Student: An aspartate sits in a loop of this target, just ahead of a leucine on a strand. The target is a Roadblock/LAMTOR2 domain-containing protein from Pseudomonadota, possibly just one domain of it, and the design is an 81-residue minibinder.

The target sequence is MNDIDIAALDRSVESVRSFLKEGLITTDIWNRRDGLSLAGINQQPAAVALFNQITDALEEAYRATEFPPLNRFYMLDLETDKTMLIIRHSKEMLQGIMLDTTKTNLGMLLSVVLPRALDDVAKACR

The starting binder is NPYLSDEEVEALTPEEARKALPKLMKIIKKLLKKYKNNPVAIKLLKQLIKIIEEYRNSSRLIQNRAIMNTQRSLKQLEESN

Predicted complex (target, then binder):
Amino acid sequence: MNDIDIAALDRSVESVRSFLKEGLITTDIWNRRDGLSLAGINQQPAAVALFNQITDALEEAYRATEFPPLNRFYMLDLETDKTMLIIRHSKEMLQGIMLDTTKTNLGMLLSVVLPRALDDVAKACR
Amino acid sequence: NPYLSDEEVEALTPEEARKALPKLMKIIKKLLKKYKNNPVAIKLLKQLIKIIEEYRNSSRLIQNRAIMNTQRSLKQLEESN
Repeated sequence: MNDIDIAALDRSVESVRSFLKEGLITTDIWNRRDGLSLAGINQQPAAVALFNQITDALEEAYRATEFPPLNRFYMLDLETDKTMLIIRHSKEMLQGIMLDTTKTNLGMLLSVVLPRALDDVAKACR
Repeated sequence: NPYLSDEEVEALTPEEARKALPKLMKIIKKLLKKYKNNPVAIKLLKQLIKIIEEYRNSSRLIQNRAIMNTQRSLKQLEESN
């Protein structure tokens, strides 16, 4: 079992909420190996399970096709004005952020929230 | 309603937390029988068993997060079926 600072994960999630405000629909930070969501807002275990599987499939496809490997994140434009951002914090830790695109500044998401979340979670998992 | 709110889980005493995981395991085993012909449900329920077994001896904080995660998963499973 790794030494994970759960309180730091909670503070990181609150930072995400404070930047995204009403645009934030859900976020989960989860242990990839078993799907345990350790922190989040409006946490959605079904979404965790789904995106854990999608991330596995993406990595396998990249490996099989000799594409450059998946790095830190991927993003999905979804129907009903939604965006899903999946962050690979490490081999063992993933995060999902679901957004209402009509209430979200995507520049803020990618230029501020994403780099901050990457740093916060890296420090929580040291 | 057999499930506690997130706030109630955070407030569990050590004795109450120790008892909560076996109760959830009993529910999971009952649902394995109910959904035995639903491969997606069976996969989820087996994942929850793995989580409970892996974290039952973890720190109280992580154990409480496992309880919360398990309860949310069970609620969502039954709401979608």

How do they meet?

Tutor: Those two are the target's D34 and L36. Binder helix 3 lies against them, while helix 4 runs from the target's I6 and D10, past L36, to Q43 through A46. The structures and outcomes here all come from computation, not from an assay. Every swap is in the binder, and each mutant is compared with the parent, the best design so far.

Student: What does L31A, in helix 2, do?

Tutor: Predicted binding is essentially unchanged. Neither leucine nor alanine keeps in contact with the target, which probably explains the indifference. The parent stays.

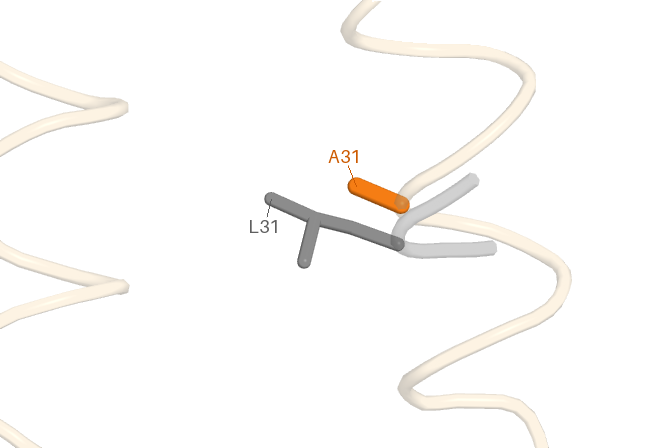
Close-up of L31A, with the old side chain gray and the new one orange; target residues, blue in these views, are too distant to appear here. Each close-up shows one of several predicted models, with close polar atoms joined by dashes; the description keeps to bonds found in a majority of the models.

Student: And A66L, in helix 4?

Tutor: That mutant is less likely to bind, by the model. The alanine only grazes the target's L36, and with leucine the binder has no reliable placement. Perhaps the gap is too narrow for a larger side chain.

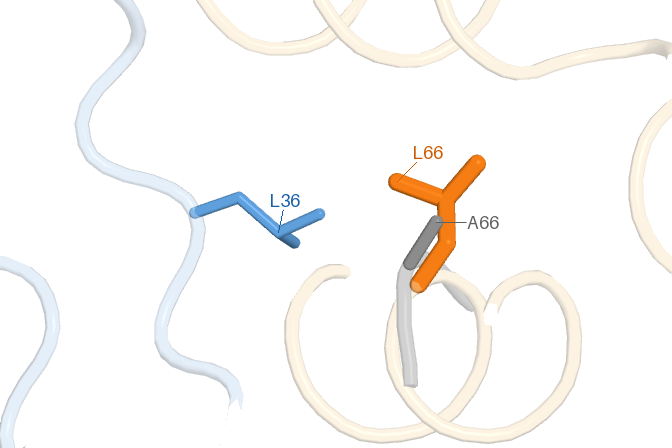
A66L with the target's L36.

Student: What about L61Y, earlier in that helix?

Tutor: Predicted binding is reduced. Leucine rests against the target's I6, a simple hydrophobic pairing. The tyrosine mutant cannot be positioned with confidence, so I can only suspect that its ring is too bulky there.

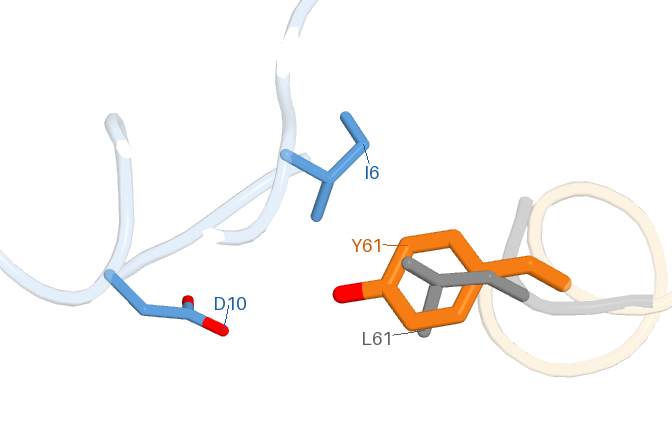
L61Y with the target's I6 and D10.

Student: Suppose L61M comes together with R72S.

Tutor: The pair lowers predicted binding and leaves the pose uncertain. In the parent, L61 touches the target's I6, while R72 hydrogen-bonds to Q43 and lies against Q43 and P45. Serine has far less reach than arginine, a plausible cost, but the two swaps cannot be judged separately.

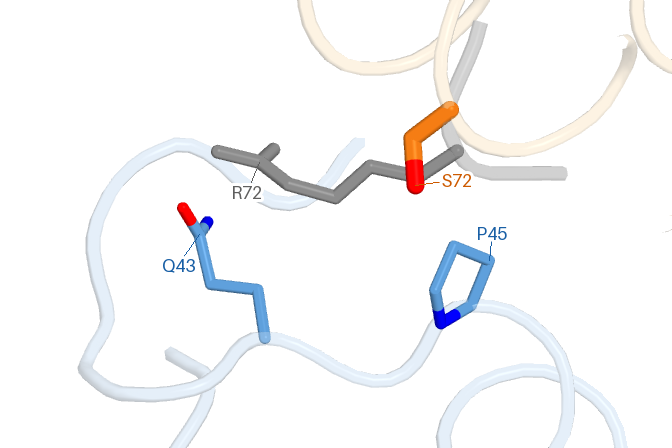
R72S with the target's Q43 and P45.

Student: How does E54R, in helix 3, fare?

Tutor: It is more likely to bind, by the model. The glutamate forms a salt bridge with the target's R33, but also sits near the negative D34. Arginine makes its salt bridge with D34 instead, so relieving repulsion at that aspartate seems to be worth giving up the old pairing. E54R is carried forward.

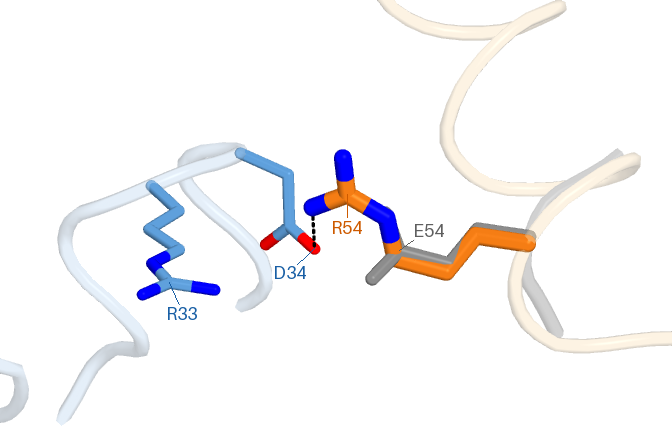
E54R with the target's R33 and D34.

Student: What happens with R65D and N69I, both in helix 4?

Tutor: Predicted binding falls sharply, and no dependable pose emerges. The parent's R65 forms a salt bridge with the target's D10, hydrogen-bonds to the backbone of L38 and leans on that residue, while N69 touches L36. Aspartate would bring a negative charge toward D10, and isoleucine removes a polar side chain. Either could contribute.

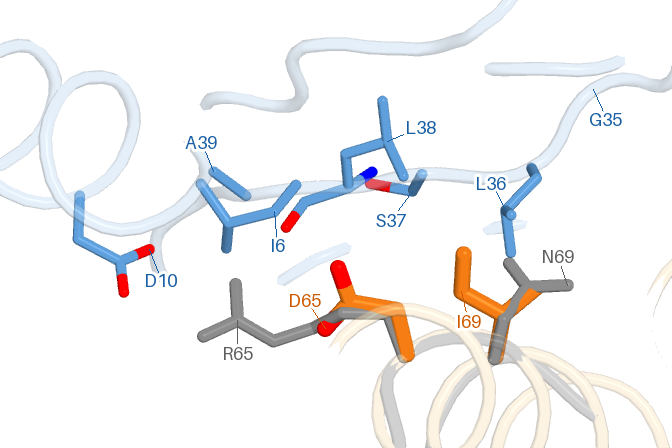
R65D and N69I laid onto the parent's pose, with the target's I6, D10 and G35 through A39.

Student: And L61P, R72P and Q76R together?

Tutor: This mutant is much less likely to bind, by the model, which cannot settle on a pose. The swaps replace L61 against the target's I6, R72 against Q43 and P45, and Q76, which hydrogen-bonds to Q44 and the backbone of A46. Proline lacks the backbone hydrogen that helices rely on, so two of them may well distort helix 4. The effect of Q76R alone is unknown.

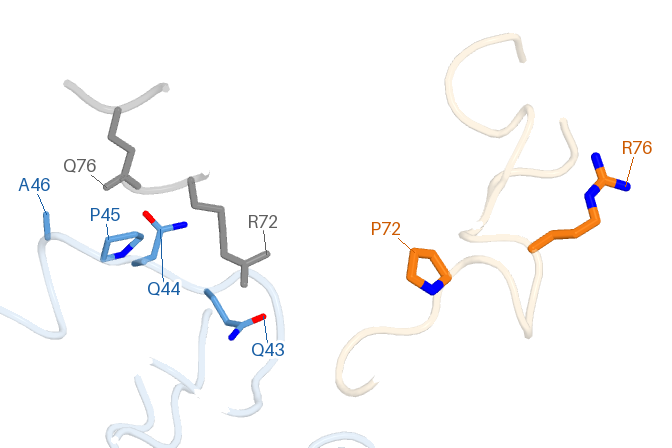
Q76R and R72P laid onto the parent's pose, with the target's Q43 through A46.

Student: What comes of K43L in helix 3 with N69H in helix 4?

Tutor: Predicted binding is greatly improved. Binder position 43 only brushes the target's Q53, before and after. At 69, histidine keeps the contact with L36, adds one with P45 and hydrogen-bonds to the backbone of S37. A ring that can both pack and hydrogen-bond suits this mix of greasy side chains and exposed backbone. That makes N69H the likelier cause, though it is not tested alone. Both swaps join the parent.

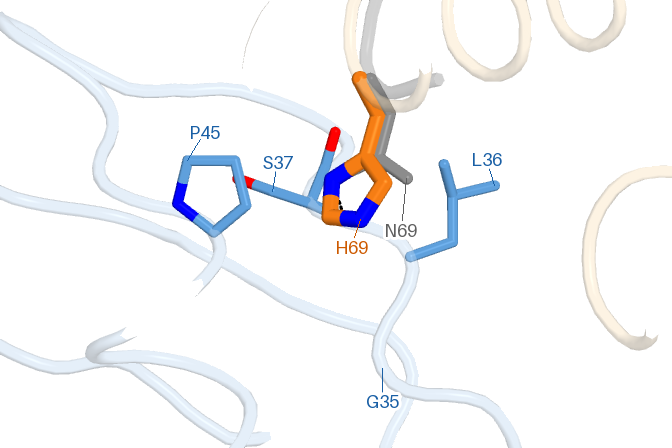
N69H with the target's G35, L36, S37 and P45.

Student: Does M25K, in helix 2, matter?

Tutor: It leaves predicted binding about where it was. Neither methionine nor lysine has a lasting contact with the target, so the added charge apparently has little to act on. The parent is kept.

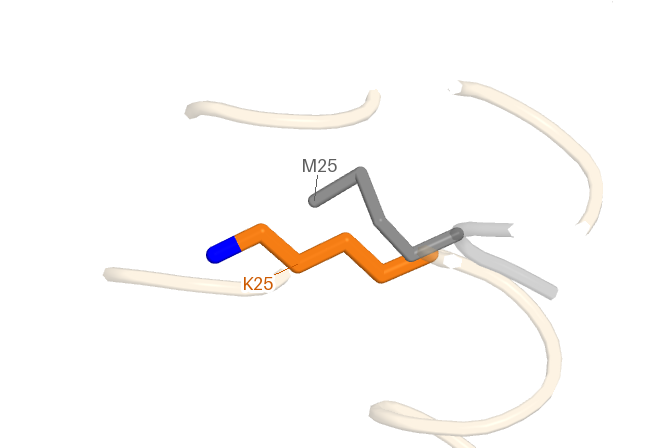
M25K, with no target residue near enough to be drawn.

Student: How about I62V, R65W and S73L along helix 4?

Tutor: By the model, binding becomes far less likely, and the binder's placement is unclear. In the parent, I62 meets the target's I6 and S73 meets P45, with R65 holding D10 and L38. Tryptophan cannot form the salt bridge, valine shortens one contact and leucine may crowd the other. The blame cannot be divided among them.

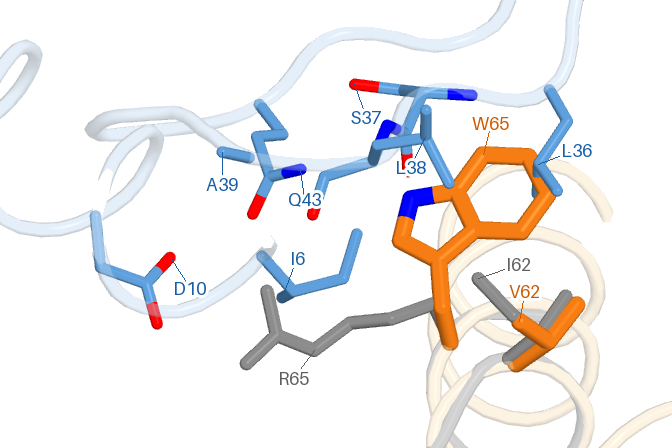
R65W and I62V laid onto the parent's pose, with the target's I6, D10, L36 through A39 and Q43.

Student: What does I51V, in helix 3, do?

Tutor: It reduces predicted binding. Isoleucine fits against the target's D34 and L36, whereas valine, one carbon smaller, scarcely reaches either. Being hydrophobic appears insufficient here, since the side chain must also fill the space.

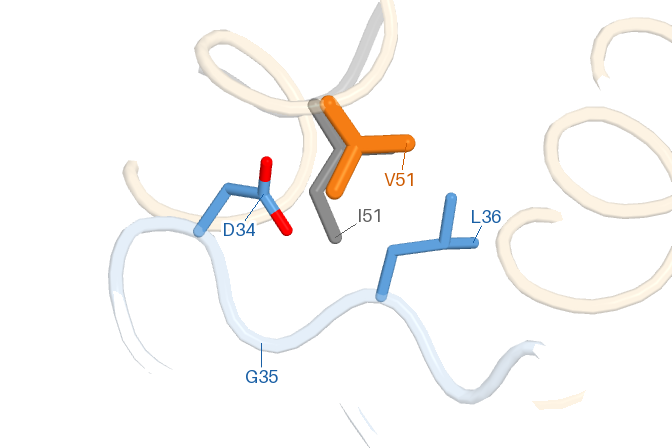
I51V with the target's D34, G35 and L36.

Student: And R54H?

Tutor: Predicted binding holds steady. Arginine has its salt bridge with the target's D34, but lies against the similarly charged R33. Histidine touches both and hydrogen-bonds to D34. A mostly neutral partner for the aspartate seems to serve about as well, perhaps because it also avoids the repulsion. The parent keeps R54.

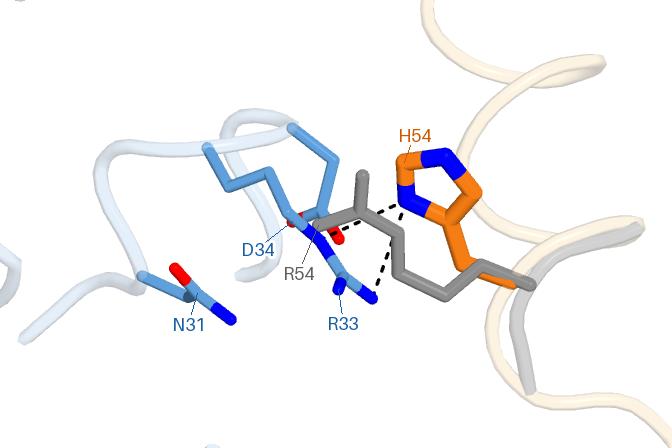
R54H with the target's N31, R33 and D34.

Student: What about Q47E and Y55R in helix 3, plus I62Q in helix 4?

Tutor: Predicted binding is greatly reduced. Glutamate at 47 loses the hydrogen bond to the backbone of the target's D34 and only skims D34 and A49. Arginine at 55 gains a salt bridge with D34 and still touches L36, but gives up tyrosine's contact with M1 and its hydrogen bond to N31. Glutamine at 62 hardly meets I6, and the binder's Q76 loses its bond to the A46 backbone. One new salt bridge evidently cannot offset all that, though no single swap is isolated.

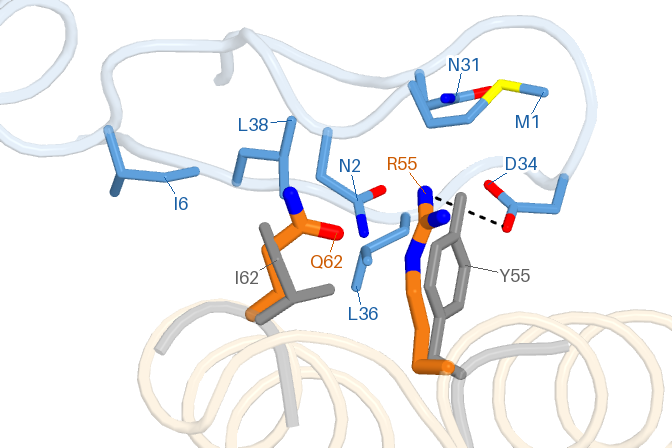
Y55R and I62Q with the target's M1, N2, I6, N31, D34, L36 and L38.

Student: How does I51N compare with the parent?

Tutor: It is far less likely to bind, by the model. Asparagine loses the target's L36 altogether and barely reaches D34. Together with the milder loss from valine, this suggests that position 51 needs both size and a nonpolar surface.

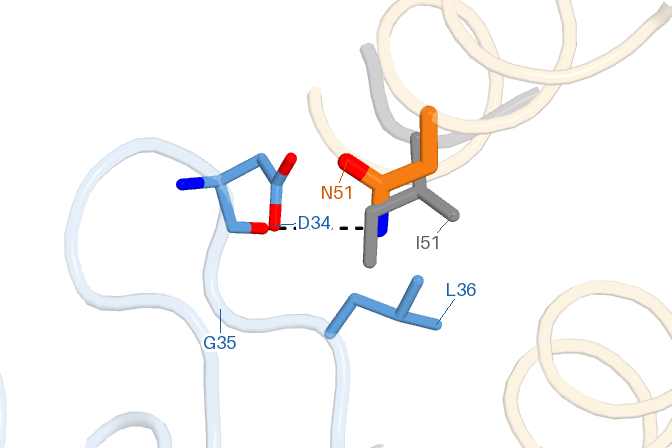
I51N with the target's D34, G35 and L36.

Student: And R65L by itself?

Tutor: Predicted binding goes down. Leucine nestles against the target's I6 and L38, but cannot make arginine's salt bridge with D10 or its hydrogen bond to the L38 backbone. Those polar links seem worth more than extra hydrophobic contact, which also fits the aspartate and tryptophan mutants.

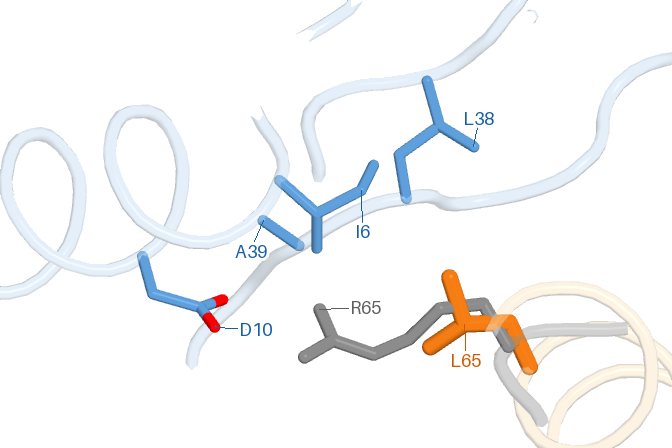
R65L with the target's I6, D10, L38 and A39.

Student: What if I51D, R54H and Y55V are combined in helix 3?

Tutor: The result is a large drop in predicted binding, with no trustworthy pose. All three parent residues touch the target's D34, and I51 and Y55 also cover L36. R54H is neutral alone, so suspicion falls on the others: aspartate would put a like charge beside D34, and valine cannot make tyrosine's hydrogen bonds.

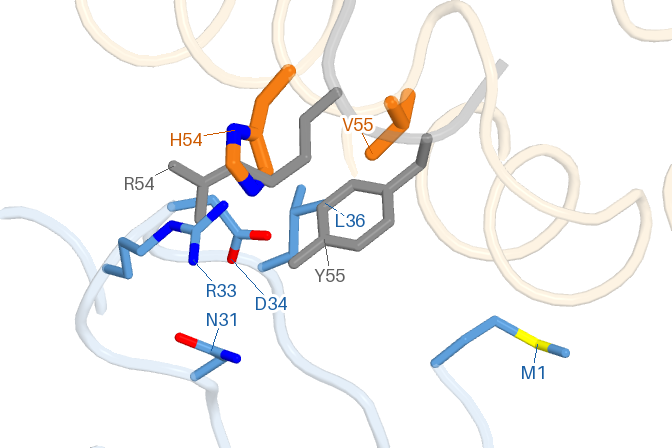
R54H and Y55V with the target's M1, N31, R33, D34 and L36.

Student: What about Y55H, the loop swap S59N, and Q76E?

Tutor: Together they improve predicted binding. Histidine at 55 keeps the hydrogen bond to the target's D34 and the contact with L36, while letting go of M1 and N31. Position 59 has no steady target contact either way. Glutamate at 76 loses the bond to Q44, but keeps the one to the A46 backbone and now presses against A46. The binder's A66 also settles onto L36. A closer fit may explain the gain, though no one swap can take the credit. All three are carried forward.

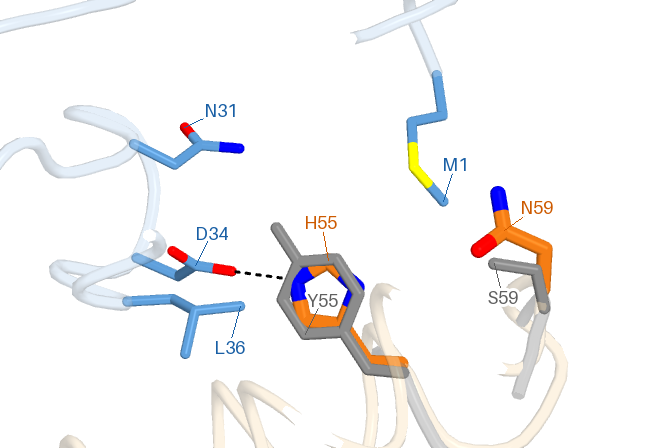
Y55H and S59N with the target's M1, N31, D34 and L36.

Student: And L44V and K50E in helix 3, with L61Q?

Tutor: There is no real change in predicted binding. Valine at 44 loses a faint contact with the target's A49. Glutamate at 50 still touches D34 but lacks lysine's hydrogen bond to the R33 backbone. Meanwhile, glutamine at 61 sits more firmly on I6, and the binder's E76 gains contact with P45. Small losses and gains may cancel, and the parent stays.

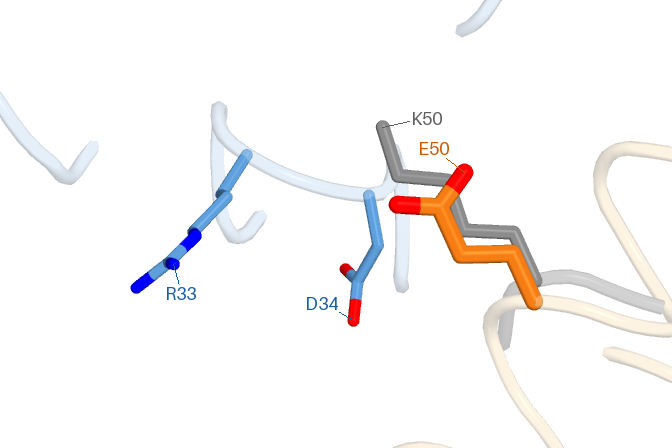
K50E with the target's R33 and D34.

Student: What does L61Q do alone?

Tutor: Predicted binding is unchanged, so this swap is not kept. In this parent, leucine only grazes the target's I6, and glutamine's closer contact brings no evident benefit. The position seems to accept a slim polar side chain, although tyrosine did poorly in the starting design.

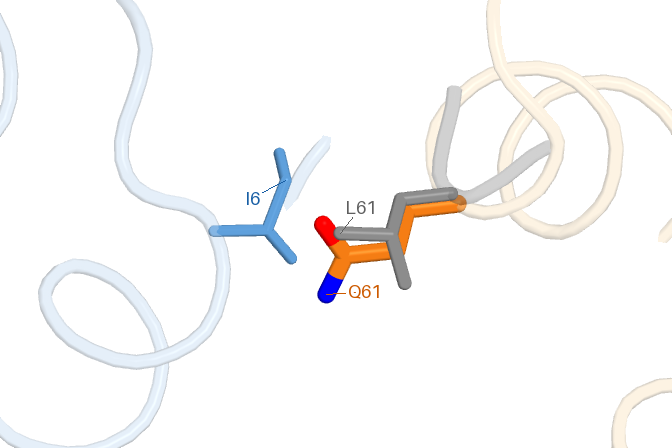
L61Q with the target's I6.

Student: Which design is best overall?

Tutor: The one carrying K43L, E54R, Y55H, S59N, N69H and Q76E. By the model, it is far more likely to bind than the start, and its interface is predicted with confidence.

Its sequence is NPYLSDEEVEALTPEEARKALPKLMKIIKKLLKKYKNNPVAILLLKQLIKIIERHRNSNRLIQNRAIMHTQRSLKELEESN

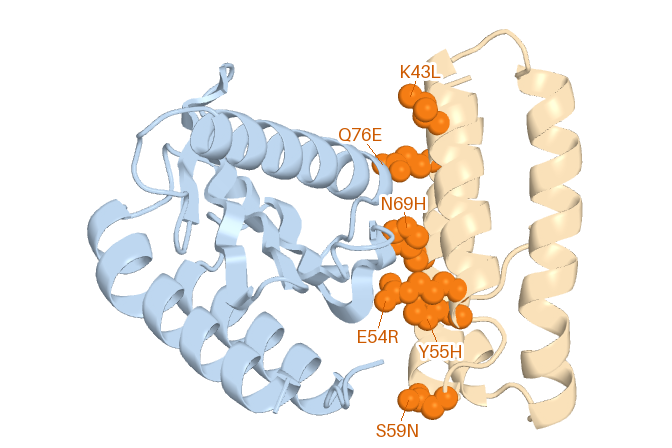
The final complex, with the target pale blue, the binder pale orange and the side chains that differ from the start as orange spheres.

Student: So what does this target want from a binder?

Tutor: Around the target's D34 and L36, the predictions favor a full-sized hydrophobic residue at binder position 51, with isoleucine ahead of valine and far ahead of asparagine. They favor arginine or histidine at 54 to engage D34, and a ring at 55 that hydrogen-bonds to D34 while covering L36.

Along helix 4, they favor arginine at 65 for the target's D10 and the L38 backbone, and a small residue at 66. Histidine at 69, spanning L36, S37 and P45, belongs to the largest gain. The best design also has I62 on the target's I6, R72 on Q43 and P45, S73 on P45 and E76 on A46, though these positions are only varied in combinations.

The predictions disfavor glutamate at 54, added bulk at 61 or 66, trading the polar links of R65 for hydrophobic contact and, probably, prolines in helix 4. Swaps at 25 and 31, away from the target, make little difference to predicted binding.